Client: A phenylalanine in a loop, with acidic residues nearby, stands out at this site on dihydrolipoamide dehydrogenase from Bacteroidota. I have a 63-residue minibinder for it.

The target sequence is: MQKINALLSLILVLVISSCEGPAGPPGPPGFDGVDGLDGLDGVNILGQVYDITGDFTPGNDYSLFSEFAVDAPSVEVFETDVVLVYILWDQLDDPDGGAPIDLWRLLPQTRLLDQGILQYNYDHTFLDVSIFMEADFDLGTLPPADTDNQTFRIAILPADGVSQAGIDVADMQAVLDYMNVQAADIPVVSPK

The starting design is: DEPERFERRVEAFLAGVDGKSFEEVVAGYRAFLPFLRRNPEYRALRPLRERFRAVLRRREARR

Folding the sequences together gives this model.
């Protein structure tokens, strides 16, 4: 009696899970109700922040590549999300002897060099982000200070939230505060 | 070799991309990325990644 009921239940589950056609856009993944390990009580910040550090080389075409499913897996990224990239522009000495003060700037950023004009820029899909250099001169002439150990902070958040909150996205701290993210908790990953 | 066979499949997929739905292009790209990640020495695959990304961005803008 119980085995017959279990078999019928199994058959019904298999029928229900039959795939329809592939038509239609991908539905938004479930943002609702997903609690991270470090989620705050009663606050559902549906975004992700992470850092990448890497070298721009001829071998990677002077670009750093990041897949959200690998580097930021805790939350699904939607087509309508905003992707912001900040570059660690400088680290200043703390006059009071504390930890260095990080200076972040929103991409794109331009350096005026003796060789010409260098730009750090990015583009993205809802699946990835590419951070790259462009210049009006040969990138192979750049010193290591401009190409090596360059750090970027990637913030992914709902566009509606940014617009309604009136956030100045050039102000990274305002974005982090909105997302309820502490800088010390931001993970660092290697680009691909 | 397996990477060269995979490269030809990706090229064929992209050649027919105008006849594919946005969801089909997304699914193709999601299948492509793990292979590229596991085969970083296959630099010939990077231009194909950029072609995929260009298609996705173009179709996203039209939606």
């Amino acid at each position: 009696m119980q085995k017959i009921n279990a078999l019928l239940s199994l058959i019904l589950v298999l029928v229900i899970s039959s795939c329809e056609g592939p038509a239609g856009p991908p539905g938004p993944p479930g943002f609702d109700g997903v609690d991270g390990l470090d989620g705050l009580d009663g606050v559902n910040i549906l975004g992700q922040v992470y850092d990448i550090t890497g070298d721009f080389t001829p071998g990677n075409d002077y670009s750093l590549f990041s897949e959200f499913a690998v580097d930021a897996p805790s939350v699904e990224v939607f087509e309508t999300d905003v992707v912001l990239v900040y570059i660690l522009w400088d680290q200043l000495d703390d006059p009071d002897g504390g930890a260095p003060i990080d200076l972040w700037r929103l991409l794109p950023q331009t350096r005026l060099l003796d060789q010409g004009i260098l730009q750090y820029n990015y583009d993205h899909t809802f699946l990835d982000v590419s951070i790259f250099m462009e210049a009006d001169f040969d990138l192979g002439t750049l010193p290591p200070a401009d190409t090596d150990n360059q750090t970027f902070r990637i913030a992914i958040l709902p566009a509606d939230g940014v617009s309604q909150a009136g956030i100045d996205v050039a102000d990274m701290q305002a974005v982090l505060d909105y997302m309820n993210v502490q800088a010390a908790d931001i993970p660092v990953v290697s680009p691909k | 070799d397996e990477p060269e066979r995979f490269e030809r499949r990706v090229e064929a997929f992209l050649a027919g991309v105008d006849g594919k739905s946005f969801e089909e292009v997304v699914a193709g790209y999601r299948a492509f990325l793990p292979f590229l990640r596991r085969n970083p020495e296959y630099r010939a695959l990077r231009p194909l990644r950029e072609r995929f990304r260009a298609v996705l961005r173009r179709r996203e803008a039209r939606r």

Consultant: That is the target's F126, in a stretch running from D123 to S130. Every structure and outcome we discuss is computed, and none is measured at the bench. Substitutions are always in the binder, and the residues they touch belong to the target.

Client: Take E23V with Y29K, both in helix 2. E23 grazes P22, while Y29 lies against L127 and hydrogen-bonds to D128.

Consultant: That design comes out far behind the start in the prediction, with no reliable placement on the target. Lysine could pair with D128, but probably cannot replace a ring that both covers a leucine and donates a hydrogen bond. E23V may share the blame.

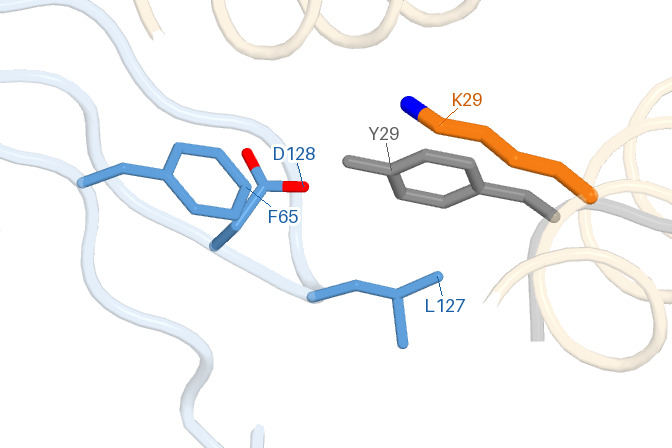
Y29K beside target F65, L127 and D128, with the old side chain gray, the new one orange and target residues blue. These views use one predicted model apiece and draw its polar contacts as dashes; a bond that most other predictions lack is treated as absent in the text.

Client: What about R49W and R63K? R49 in helix 3 rests on F65, and the terminal R63 forms a salt bridge with E79.

Consultant: The prediction puts it behind the start, and its position is uncertain. Tryptophan may be too bulky beside F65, or lysine may hold E79 less well than arginine's broad guanidinium group.

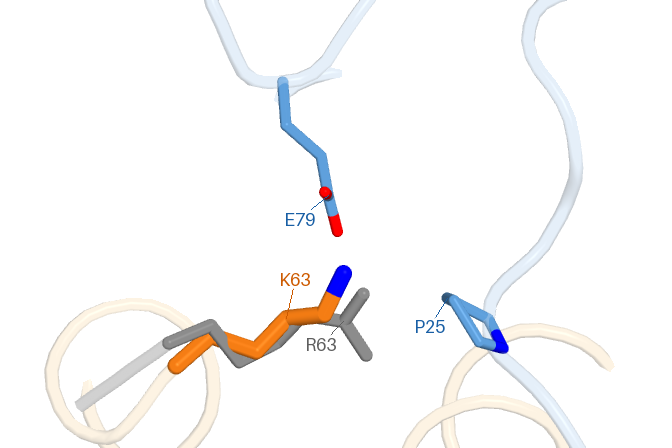
R63K with target P25 and E79.

Client: And F22E with R46E? F22 in helix 2 touches E79 and F126. R46 in helix 3 contacts N60 and hydrogen-bonds to the G59 backbone.

Consultant: It falls far behind, without a dependable pose. Both substitutions bring negative charge to an acidic surface, near E79 and D61, so repulsion is plausible, on top of losing a ring and a hydrogen-bond donor.

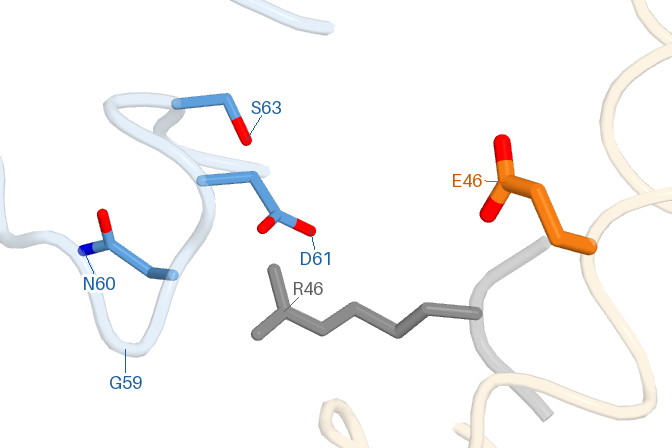
R46E near target G59, N60, D61 and S63.

Client: Now R9V and L56I. R9 in helix 1 has no lasting contact, and L56 in helix 3 just brushes T125 and L127.

Consultant: This comes out far ahead in the prediction and becomes the running best, carrying both forward. I56 settles against T125 and F126, and V9 touches target L14. The binder shifts, bringing its E60 onto T125 while R37 leaves V70 and R43 leaves G59. Isoleucine branches closer to the backbone and may fit this loop more snugly, though V9 could also contribute.

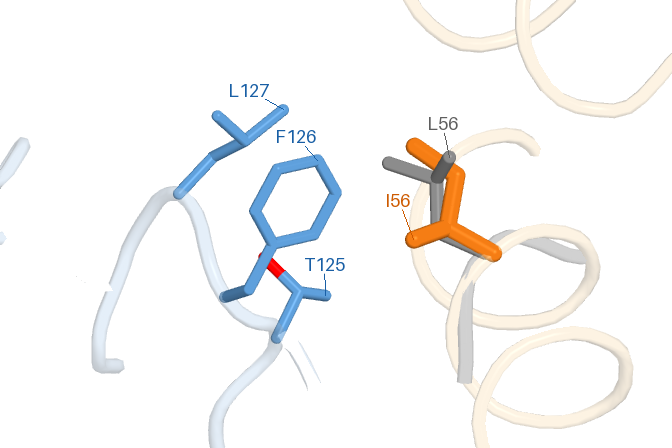
L56I against target T125, F126 and L127.

Client: How about R37K and R53L? R37 in helix 2 pairs with E67 and touches K192. R53 in helix 3 lies on F65 and T125, forms salt bridges with D123 and D128, and hydrogen-bonds to the D123 backbone.

Consultant: They leave the design far behind the running best, with no clear docking position. Lysine keeps its charge, whereas leucine can offer the aspartates neither charge nor hydrogen bonds. I suspect R53L more, but that is an inference.

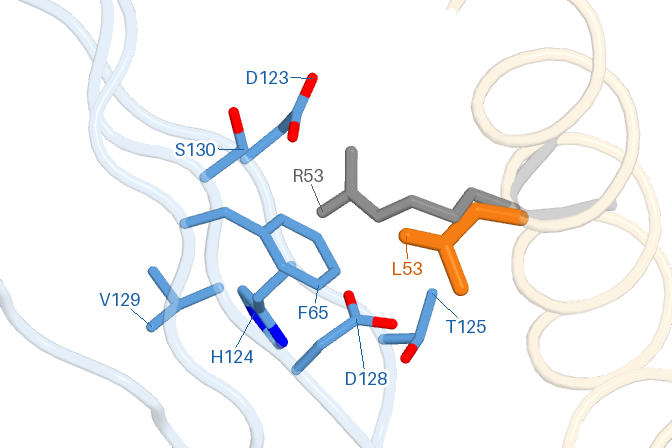
R53L among target F65, D123, T125 and D128.

Client: Consider R5Y with R30M. R5 in helix 1 has no regular partner, and R30 in helix 2 leans on L127.

Consultant: That comes out behind. Y5 finds no partner either, while M30 meets I117, E134 and A135 in a shifted pose. Binder F22 and V26 leave F126, with F22 also abandoning E79 for T110, and E23 moves to P108 and Q109. The new contacts apparently fail to repay those lost.

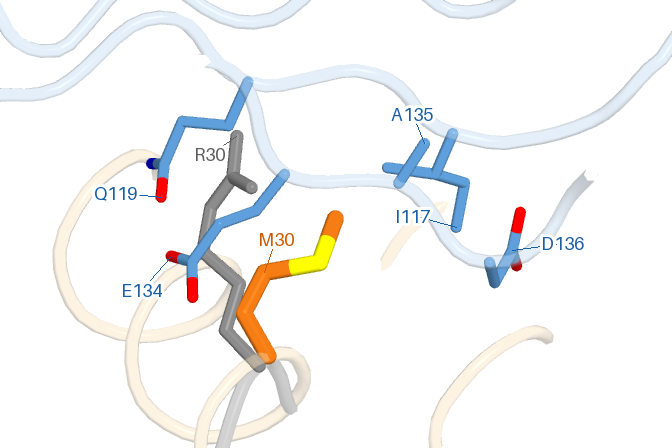
R30M with target I117, E134 and A135.

Client: What of F35Y and R57M? F35 in helix 2 touches A6, L7 and L10. R57 in helix 3 pairs with D123 and lies along H124 and T125.

Consultant: The prediction places this ahead, so both join the running best. Y35 keeps no stable contact, M57 sits against D123 and H124, and binder R43 regains G59 as the pose adjusts. Methionine may preserve enough of arginine's long, nonpolar stem to make the salt bridge dispensable. The contacts don't clearly explain the gain, though.

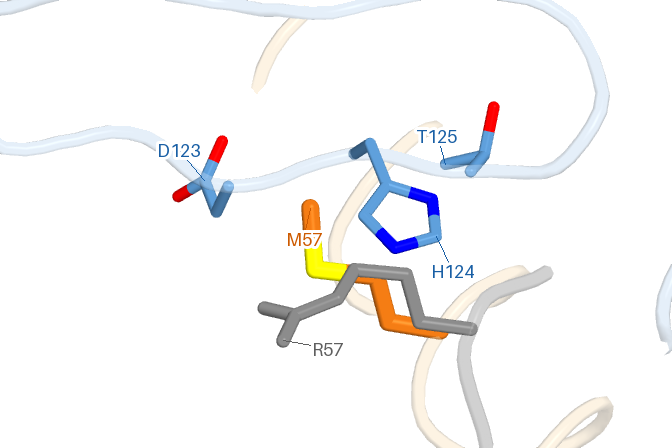
R57M beside target D123, H124 and T125.

Client: Then R43E and I56S, both in helix 3? R43 touches G59, hydrogen-bonds to the P58 backbone and pairs with D61. I56 covers T125 and F126.

Consultant: Here the design lands far behind, and no placement is trustworthy. Glutamate would face a like charge at D61, and serine is probably too small and polar to fill the space against F126. Either could be enough.

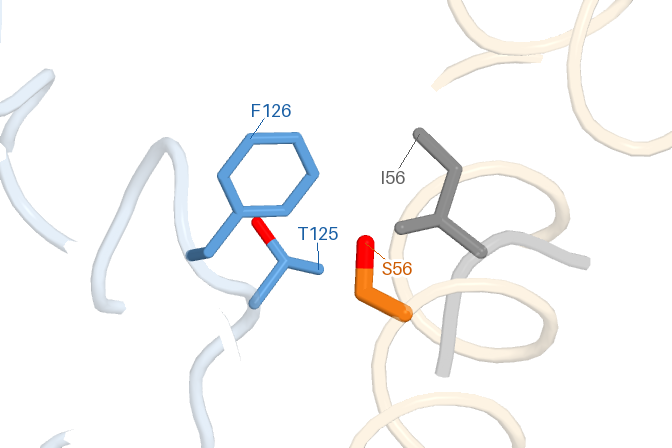
I56S with target T125 and F126.

Client: Suppose F22H goes with R49S. F22 still touches E79 and F126, and R49 still rests on F65.

Consultant: Far behind again, with the binder's location unresolved. Histidine is smaller and more polar than phenylalanine, and serine has little reach, so both target rings may lose cover. Given the tryptophan design too, position 49 may need a long, flexible side chain, although neither substitution stands alone.

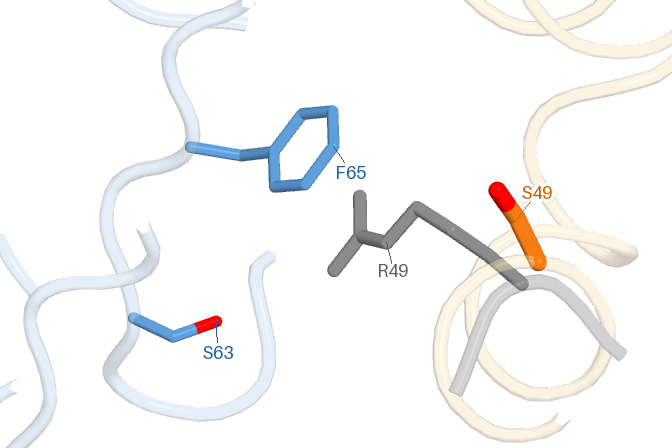
R49S near target S63 and F65.

Client: And F22Y with R63N? These are the ring against E79 and F126 and the arginine paired with E79.

Consultant: The pair comes out far behind in the prediction. Y22 touches and hydrogen-bonds to E79 but no longer contacts F126. N63 has no lasting contact, and binder R43 slips off G59 as the pose moves. One new hydrogen bond seems a poor trade for aromatic packing and a salt bridge.

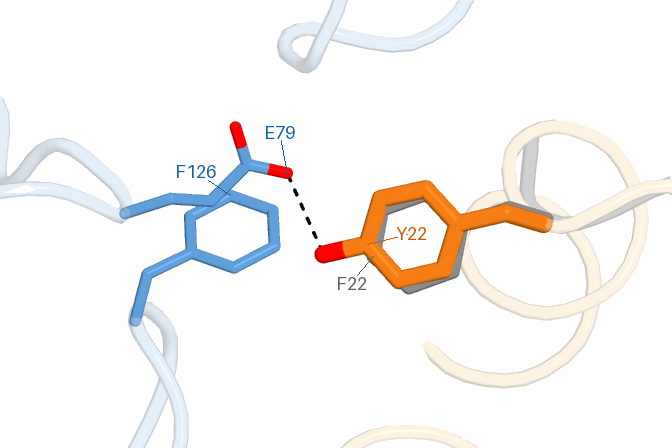
F22Y beside target E79 and F126.

Client: Take S21T and E60Q. S21, in the loop before helix 2, has no regular partner. E60 in helix 3 touches T125 and hydrogen-bonds to the F126 backbone.

Consultant: This design moves ahead, and the running best takes both. T21 stays off the target. Q60 lies on T125 and F126 and hydrogen-bonds to the backbones of E79 and F126, while a shift brings binder R63 against E79. Glutamine sheds a negative charge and adds a donor group, which probably suits this spot, though T21 may help indirectly.

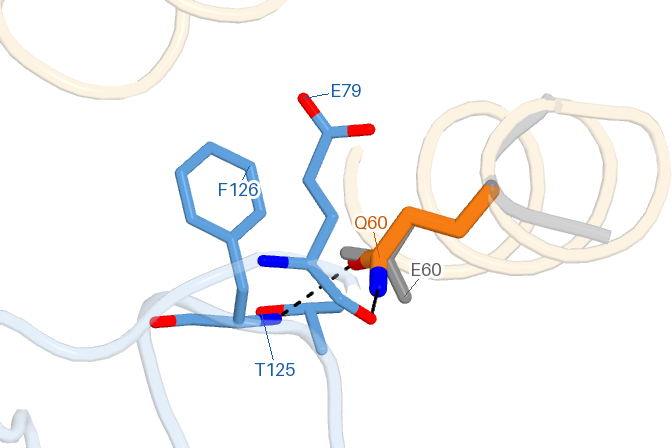
E60Q among target E79, T125 and F126.

Client: What about E41D, in the loop before helix 3, and R59L, within that helix? Neither old residue has a stable target contact.

Consultant: The prediction has it far behind the running best. The new residues make no stable contacts either, but the pose shifts and binder Q60 loses T125 and F126, backbone hydrogen bond included. The effect looks indirect, perhaps through altered charge or helix positioning.

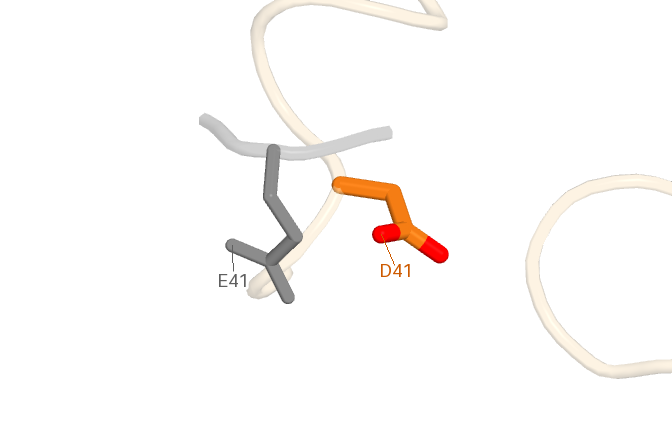
E41D, with no target residue close enough to draw.

Client: And L36N in helix 2 with V55A in helix 3? Neither L36 nor V55 consistently touches the target.

Consultant: It comes out about level, so the running best stays. The pose moves, but N36 and A55 remain clear of the target, which may be why they are tolerated.

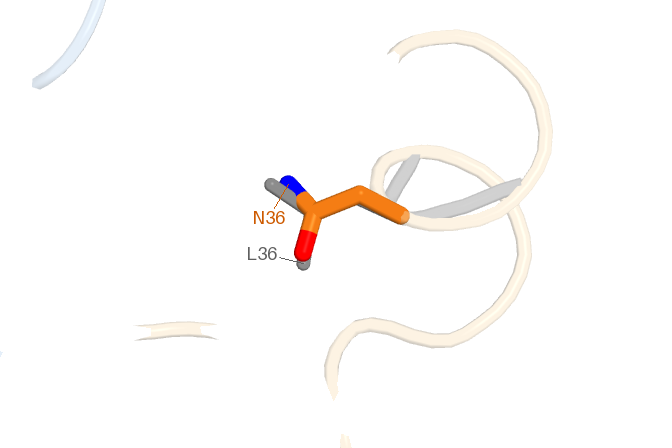
L36N, with no target residue within drawing range.

Client: How does D1S fare with R59L? Neither the terminal D1 nor R59 holds on to the target.

Consultant: It trails far behind. S1 and L59 find no partners, and binder M57 gains T125 while Q60 loses it. Both designs containing R59L fare badly and separate Q60 from T125, making it the likely cause, though the contacts don't reveal why.

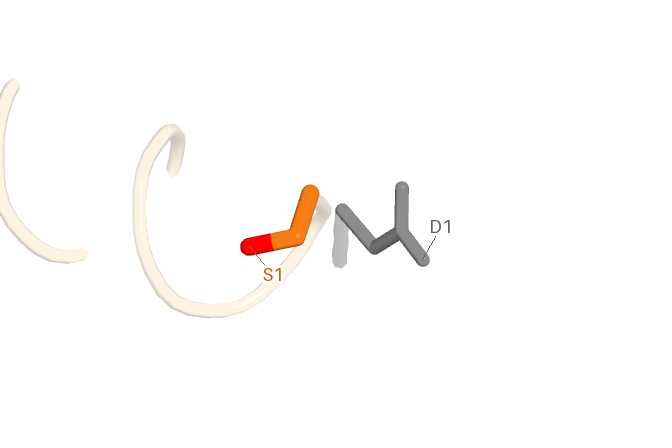
D1S, with no target residue near enough to show.

Client: What about D1F and V26W? D1 has no regular partner, and V26 in helix 2 sits against F126.

Consultant: That comes out far behind in the prediction, with no convincing pose. Tryptophan probably overfills a space that suits valine, although D1F cannot be cleared.

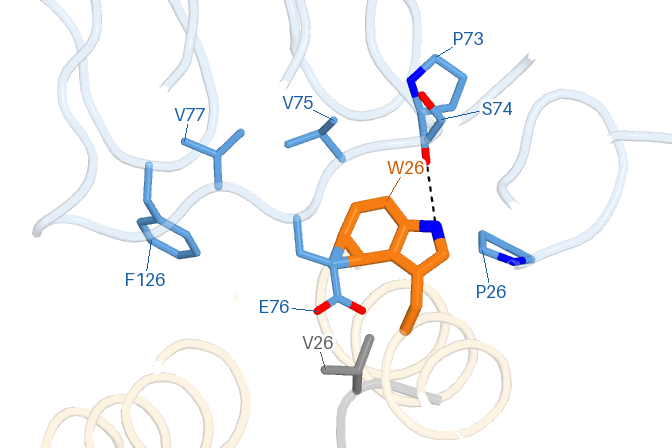
V26W near target P26, E76, V77 and F126.

Client: Which design is best overall, then?

Consultant: The one carrying R9V, S21T, F35Y, L56I, R57M and E60Q. It comes out far ahead of the start, with a confidently predicted interface, although real binding remains unknown.

Its sequence is: DEPERFERVVEAFLAGVDGKTFEEVVAGYRAFLPYLRRNPEYRALRPLRERFRAVIMRRQARR

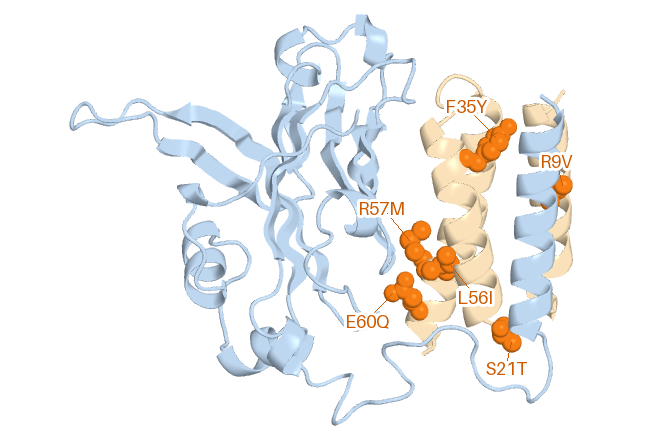
The whole final complex, with the target pale blue, the binder pale orange and side chains that differ from the start as orange spheres.

Client: So what does this target want from a binder?

Consultant: The predictions favor a close nonpolar fit around target F126, supplied by binder F22, a compact V26 and a branched I56. Beside them, a neutral Q60 hydrogen-bonds to the target backbone and M57 lies along D123 and H124. Binder Y29 covers L127 and bonds to D128, while L33 and R49 rest on target F65.

Around that core, they favor arginines facing the target's acids: R53 at D123 and D128, R37 at E67, R43 and R46 at D61, and R63 at E79. Substitutions come in pairs here, so individual lessons are inferences. The predictions argue against acidic side chains facing those acids, shortening these arginines, polar replacements at binder positions 22 and 56, and tryptophan at 26 or 49. They also favor keeping binder R59, even though it makes no lasting contact with the target.